Substitutions in a nanobody directed at a bacterial pathogenicity locus protein

The site on this target, a bacterial protein annotated as Pathogenicity locus, mixed nonpolar and aromatic side chains with charged ones across helices and loops. A binder had to shield oily surface from water without burying charges that lacked a partner. All structures and binding effects described here were computed, and none was measured.

Target sequence: MKMSEQSKKAILKNLQSLTNVGPAIAKKLYLIGIRTPEEAINADPEDLYRRLQEKLGCHVDRCVLYVFRGAKTGRPWPECSDKPKL

Starting nanobody: QVQLQESGGGLVQAGGSLRLSCAKSGRTSDIEVSGWFRQAPGKEREFVAAIAWSVPLTNYADSVKGRFTILRDKGMNTAYLQMNSLEPEDTAVYYCAAIRKGNRGPEPWAFWGQGTQVTVSS

This is the structural model for those sequences.
């Protein structure tokens, strides 16, 4: 097994310590260059979402944006949907 | 228009199990998230569980984690709530609800079923 594969598995497991983040979302974060929970928390959730869509070349379900918002703030993703303007 | 219809409620002894169903019909492709809420007599309605339709995402209220599982079947346009280890405190009317894709309204949960009674006896 290559060293990079073992490092990837460890990184993916660590990313799953984030609120809302399971194996599938950890892979998405990894795909766009996120390697630590701190990097995800410090990033703008809208930027992460845009980068993911650019990387995949297609629309990504908006619930993934809600996941990124909740990962940053520690909130469950269903609470992080879009809100009306005040 | 989207319509939500719950089924599967009833009376069960403490420690027992029930499985609720929520069939969606109409313009079902407009639904991004399905979920369950419950309301006991004299209490405010509370969130129970949610599942996204296009990605494998779920969320649960702390009071039901490990006992309830939300599931979905895309082919049947149906969401399910598997309720195990039921307690008398789970007694409530259970409502299916859904979030519309691209919802910009004041409430994310735009669609609601009529409710189904779950009664857990000791």
């Amino acid at each position: 097994m290559k060293m990079s594969e073992q490092s990837k598995k460890a990184i993916l497991k660590n990313l799953q310590s984030l609120t809302n983040v399971g194996p599938a979302i950890a892979k998405k974060l990894y795909l766009i260059g996120i390697r630590t929970p701190e990097e995800a928390i410090n990033a703008d959730p809208e930027d992460l979402y845009r980068r993911l869509q650019e990387k995949l070349g297609c629309h990504v379900d908006r619930c993934v944006l809600y996941v990124f918002r909740g990962a940053k703030t520690g909130r469950p993703w269903p609470e992080c949907s879009d809100k009306p303007k005040l | 228009q989207v319509q939500l219809q719950e089924s599967g409620g009833g009376l069960v002894q403490a420690g027992g199990s029930l499985r609720l169903s929520c069939a969606k019909s109409g313009r079902t492709s407009d639904i991004e998230v399905s979920g369950w809420f419950r309301q006991a007599p004299g209490k405010e309605r509370e969130f129970v569980a949610a599942i996204a339709w296009s990605v494998p995402l779920t969320n649960y209220a702390d009071s039901v984690k490990g006992r309830f599982t939300i599931l979905r079947d895309k082919g049947m346009n149906t969401a399910y709530l598997q309720m195990n280890s039921l307690e008398p405190e789970d007694t409530a009317v259970y409502y299916c609800a859904a979030i519309r894709k691209g919802n910009r309204g004041p409430e994310p949960w735009a669609f609601w079923g009529q409710g189904t009674q779950v009664t857990v006896s000791s």

Numbering ran sequentially along each chain rather than by an antibody scheme, and CDR1, CDR2 and CDR3 denote the nanobody's binding loops. The starting design, which could not be placed reliably on the target, served as the first lead.

1. With isoleucine in place of Leu57 in CDR2, the complex was predicted to be less stable. Isoleucine has the volume of leucine but branches closer to the backbone. Neither version had a dependable binding geometry, so contacts could not explain the decline.

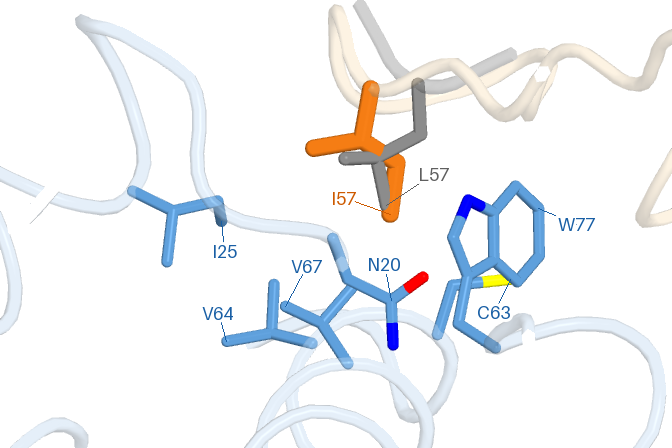
Isoleucine in place of binder Leu57 near target Ile25, Cys63, Val64, Val67 and Trp77, with the old side chain gray, the new one orange and target residues blue. These views use one predicted model apiece and draw its polar contacts as dashes; the text follows the consensus of the predictions, so the two can differ.

2. Modeling suggested that, with phenylalanine in place of Gly105 in CDR3, the binder gained affinity. It now adopted a defined position on the target, although Phe105 itself made no persistent contact. The benefit may have been indirect, since replacing glycine restricts a loop's conformations. This mutant became the current lead.

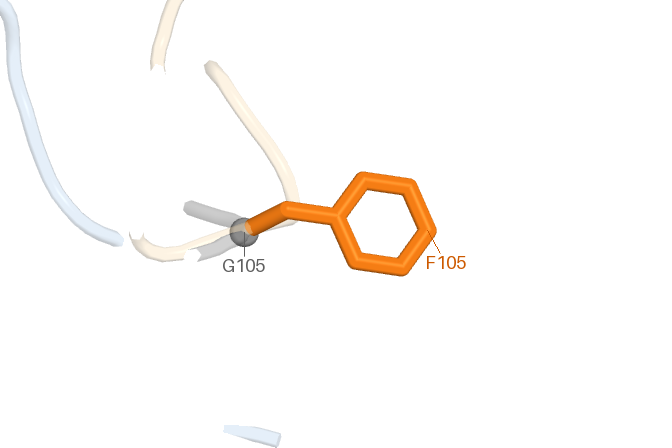
Phenylalanine in place of binder Gly105, with the old binder laid onto the new pose and no target residue near enough to draw.

3. Per the model, glutamate in place of Ala110 in CDR3 probably lowered affinity sharply. Ala110 had no lasting contact with the target, yet the mutant's placement became uncertain. Contacts did not account for this, though a longer, charged side chain might have disturbed the loop.

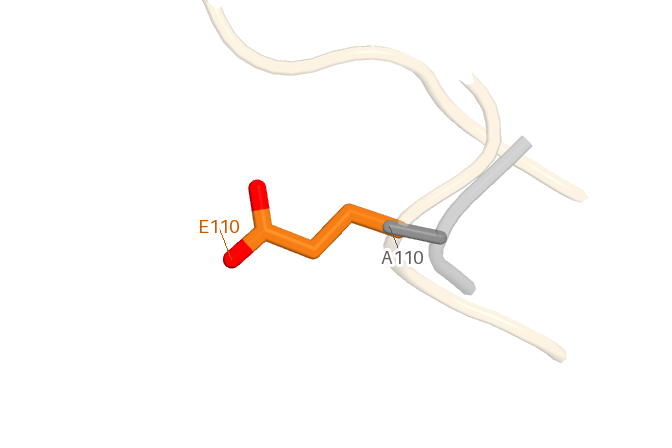
Glutamate in place of binder Ala110, with no target residue near enough to draw.

4. Following substitution of isoleucine in place of Thr58 in CDR2, the binder was expected to bind much less tightly. The backbone of Thr58 had formed a hydrogen bond with target Trp77, and the mutant had no reliable pose. Isoleucine offers the same backbone groups, so any effect on that bond was presumably indirect, through local conformation.

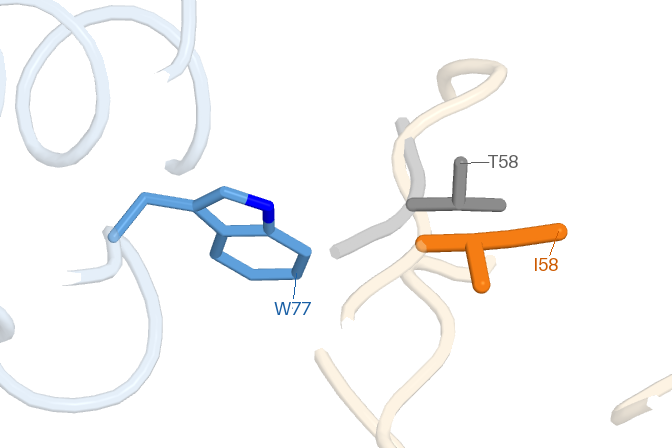
Isoleucine in place of binder Thr58, beside target Trp77.

5. Phenylalanine in place of Asn103 and isoleucine in place of Pro108, both in CDR3, made predicted binding far worse. Asn103 had hydrogen-bonded to the backbone of target Asp82, while Pro108 had grazed target Pro78 and Ser81. The mutant could not be positioned with confidence. Added bulk or loss of proline's rigidity could have been responsible, but the two substitutions were not separable.

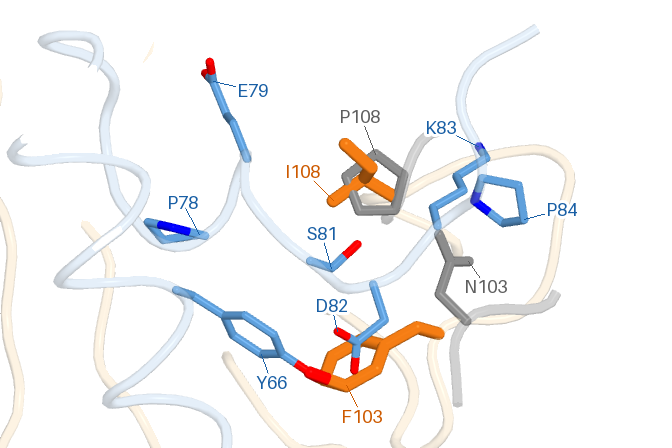
Phenylalanine and isoleucine in place of binder Asn103 and Pro108, near target Pro78, Ser81, Asp82, Lys83 and Pro84.

6. With phenylalanine in place of Ser54 in CDR2 and valine in place of Arg104 in CDR3, the modeled complex was about as stable as before. Old and new residues alike only brushed the target, position 54 at Asp61 and position 104 at Pro84, which suggested tolerant, peripheral positions. The hydrogen bond from binder Asn103 to target Asp82 disappeared without an evident net cost. The current lead was retained.

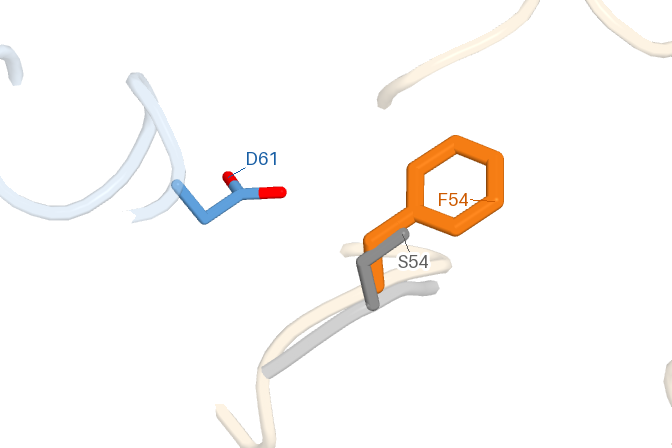
Phenylalanine in place of binder Ser54, beside target Asp61.

7. Modeling suggested that, with aspartate in place of Glu107 in CDR3, the binder lost much of its affinity. The substitution preserved the charge and removed one methylene group. Glu107 had made no consistent target contact, so the interface offered no explanation for the loss of a defined pose.

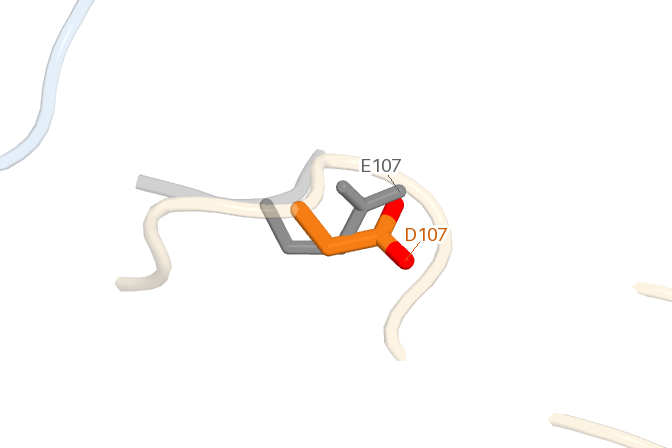
Aspartate in place of binder Glu107, with no target residue near enough to draw.

8. Per the model, histidine in place of Val55 in CDR2 probably reduced affinity greatly. Val55 had rested against target Asp61, whereas the mutant found no dependable position. The larger, more polar ring may have fitted poorly where a compact side chain had sat, despite the potential of histidine to pair with a carboxylate.

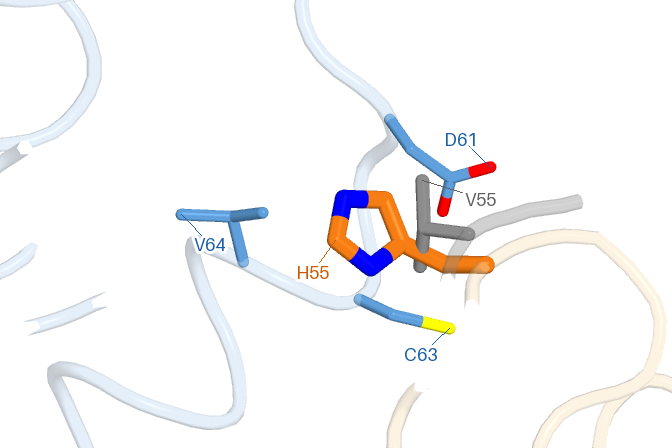
Histidine in place of binder Val55, near target Asp61, Cys63 and Val64.

9. Given isoleucine in place of Val33 in CDR1 and glutamate in place of Thr58 in CDR2, the binder was expected to bind less tightly. Both original residues had engaged target Trp77, Val33 by nonpolar contact and Thr58 through its backbone hydrogen bond. The mutant's orientation was uncertain. The surroundings of Trp77 may have been sensitive to added bulk or charge, but neither substitution could be singled out.

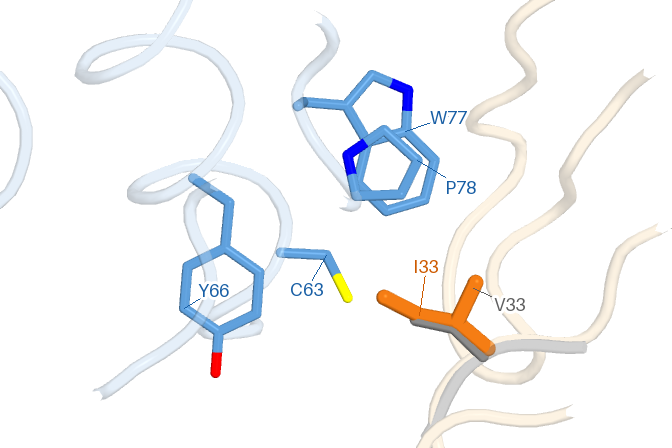
Isoleucine in place of binder Val33, near target Cys63, Tyr66, Trp77 and Pro78.

10. For tyrosine in place of Ala52 in CDR2 together with tryptophan in place of Asn103 in CDR3, computed binding worsened markedly. Ala52 had lain against target Cys63, and Asn103 had bonded to the backbone of target Asp82. No reliable pose remained. Either large ring could have crowded the interface.

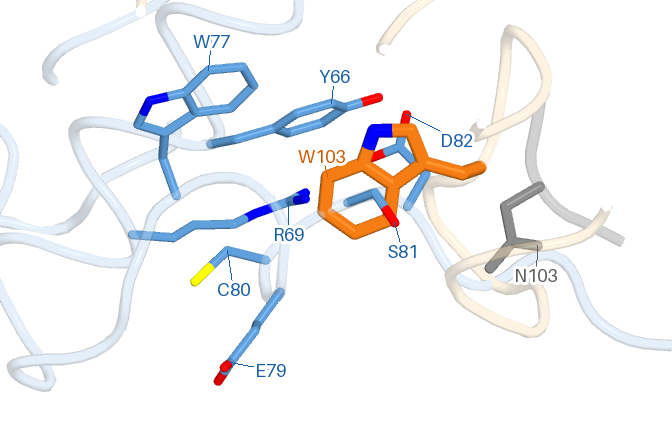
Tryptophan in place of binder Asn103, with the mutant laid onto the earlier pose near target Tyr66, Trp77, Ser81 and Asp82.

11. With aspartate in place of Glu32 in CDR1, the complex was predicted to be far less stable. Glu32 had contacted target Cys63 and Tyr66 and hydrogen-bonded to the latter, despite lying near the like charge of target Asp61. The mutant lacked a well-defined placement. Aspartate plausibly kept the unfavorable charge while losing the reach needed for Tyr66.

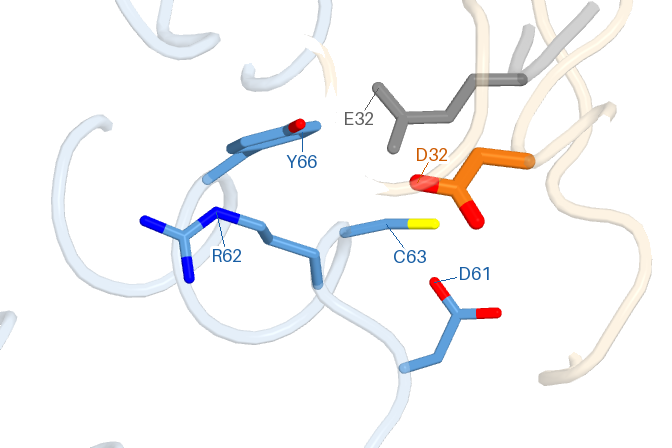
Aspartate in place of binder Glu32, near target Asp61, Arg62, Cys63 and Tyr66.

12. Modeling suggested that, with valine in place of Ala52 in CDR2, the binder suffered a large loss of affinity. The alanine methyl had fitted against target Cys63, and the mutant no longer docked consistently. Together with the tyrosine-containing mutant, this implied little room for anything larger than alanine.

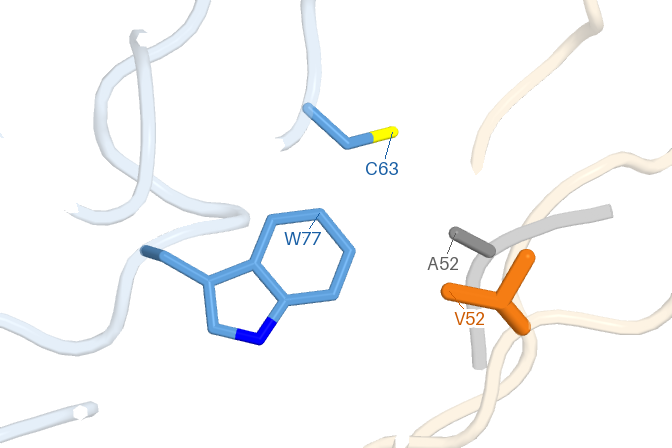
Valine in place of binder Ala52, beside target Cys63 and Trp77.

13. Per the model, serine in place of Asn103 in CDR3 probably lowered affinity. The shorter side chain might not have reached the backbone of target Asp82, but the mutant's pose was too uncertain to tell. That hydrogen bond was a doubtful explanation in any case, because mutant 6 had lost it without a net penalty.

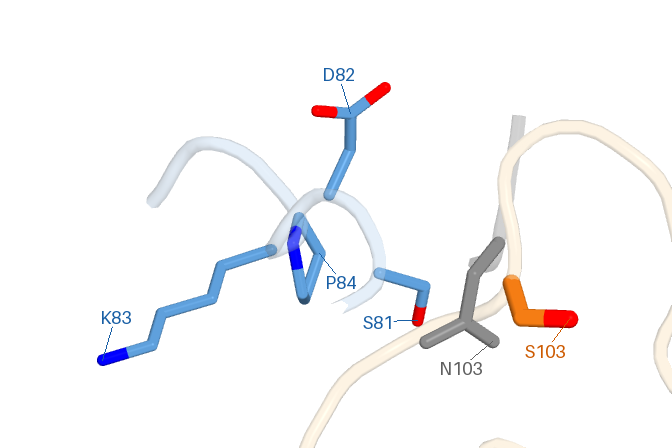
Serine in place of binder Asn103, near target Ser81, Asp82, Lys83 and Pro84.

14. Following substitution of leucine in place of Ser54 in CDR2, the binder was expected to bind more tightly. Like serine, leucine made only glancing contact with target Asp61, so no new interaction explained the gain. This mutant, which also carried Phe105, became the current lead.

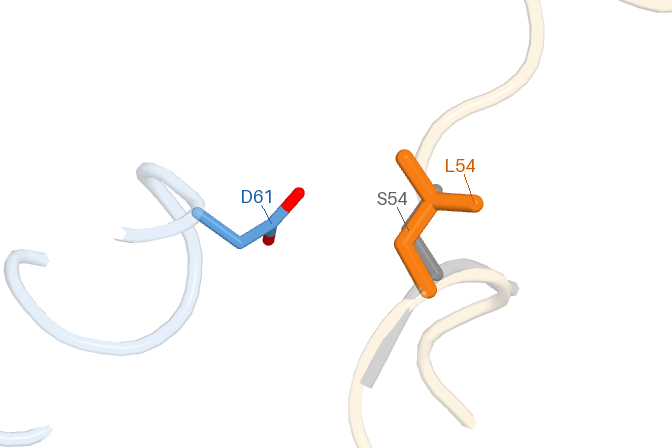
Leucine in place of binder Ser54, beside target Asp61.

15. Glycine in place of Leu54 in CDR2 and glycine in place of Asn103 in CDR3 improved predicted binding greatly. Gly54 still just brushed target Asp61. Gly103 gave up the hydrogen bond to target Asp82 and lightly touched Asp82, Lys83 and Pro84. Glycine permits backbone angles that other residues disfavor and may have let one or both loops settle, although neither substitution was tested alone. This mutant became the current lead.

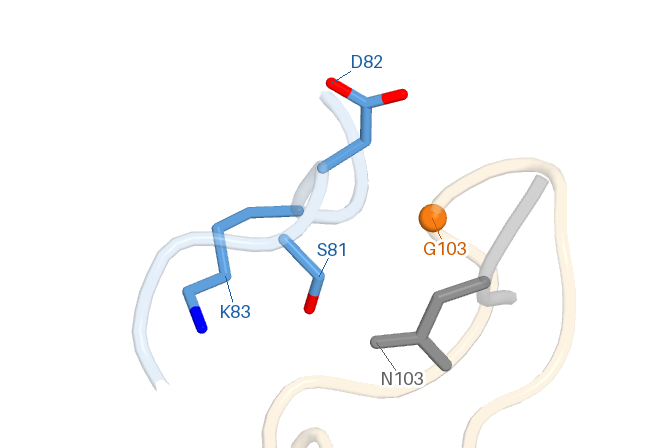
Glycine in place of binder Asn103, near target Ser81, Asp82 and Lys83.

16. With alanine in place of Asn59 in CDR2, the modeled complex was much less stable. Asn59 had lain against target Trp77 and Pro78, and the mutant could not be placed dependably. A methyl group probably covered too little of those rings, suggesting that this polar residue contributed through its shape.

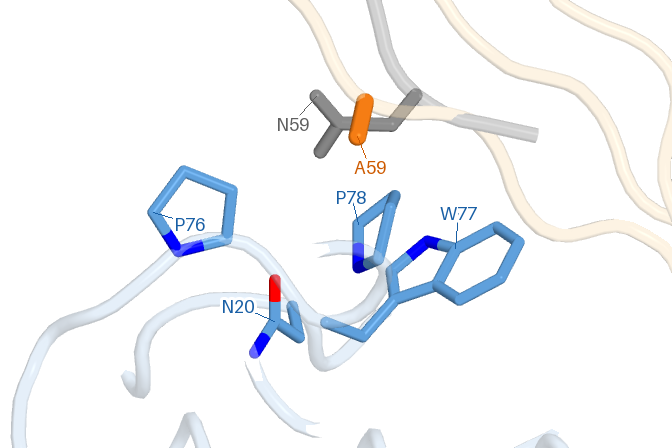
Alanine in place of binder Asn59, near target Asn20, Pro76, Trp77 and Pro78.

17. Modeling suggested that, with tryptophan in place of Leu57 in CDR2, the binder's affinity fell steeply. Leu57 had nestled among target Ile25, Cys63, Val64, Val67 and Trp77, whereas the mutant had no settled orientation. The indole was likely too large for this nonpolar pocket. Since isoleucine had also fared worse, shape appeared to matter as well as hydrophobicity.

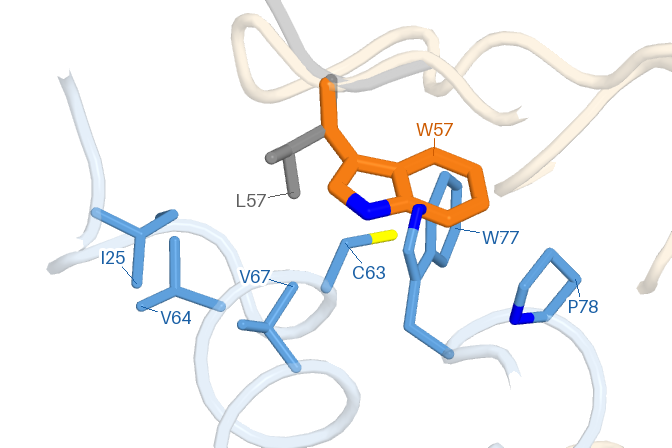
Tryptophan in place of binder Leu57, with the mutant laid onto the earlier pose among target Ile25, Cys63, Val64, Val67, Trp77 and Pro78.

The best design overall was mutant 15, which differed from the start by Gly54, Gly103 and Phe105. It was predicted to bind far better than the starting nanobody, and its interface was modeled with confidence.

Final nanobody: QVQLQESGGGLVQAGGSLRLSCAKSGRTSDIEVSGWFRQAPGKEREFVAAIAWGVPLTNYADSVKGRFTILRDKGMNTAYLQMNSLEPEDTAVYYCAAIRKGGRFPEPWAFWGQGTQVTVSS

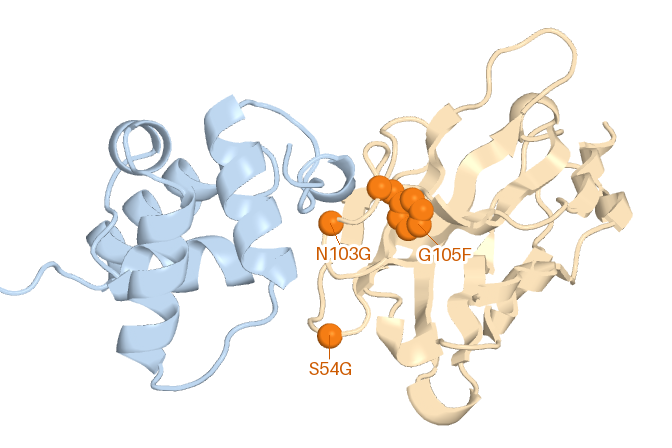
The whole final complex, with the target pale blue, the binder pale orange and the side chains that differ from the start as orange spheres.

The predictions favored an interface carried mainly by CDR2 and CDR1 and centered on target Cys63, Trp77 and Pro78. On the binder, they favored leucine at 57 for the nonpolar pocket, a side chain as small as alanine at 52 against Cys63 and Trp77, and compact valine at 55 against Asp61. They also favored threonine at 58, whose backbone bonded to Trp77, asparagine at 59 to cover Trp77 and Pro78, and glutamate at 32, long enough to reach Tyr66. Binder Val33 against Trp77, and Ala50 and Ile99 against Pro78, completed the nonpolar surface, though none was varied alone.

Away from this core, the predictions favored phenylalanine at binder position 105 and the glycine pair at 54 and 103, none of which made substantial target contact. They disfavored enlarging binder residues 52, 55 and 57, shortening 32 and 59, and assuming that a residue without target contact, such as Glu107 or Ala110, could be changed freely.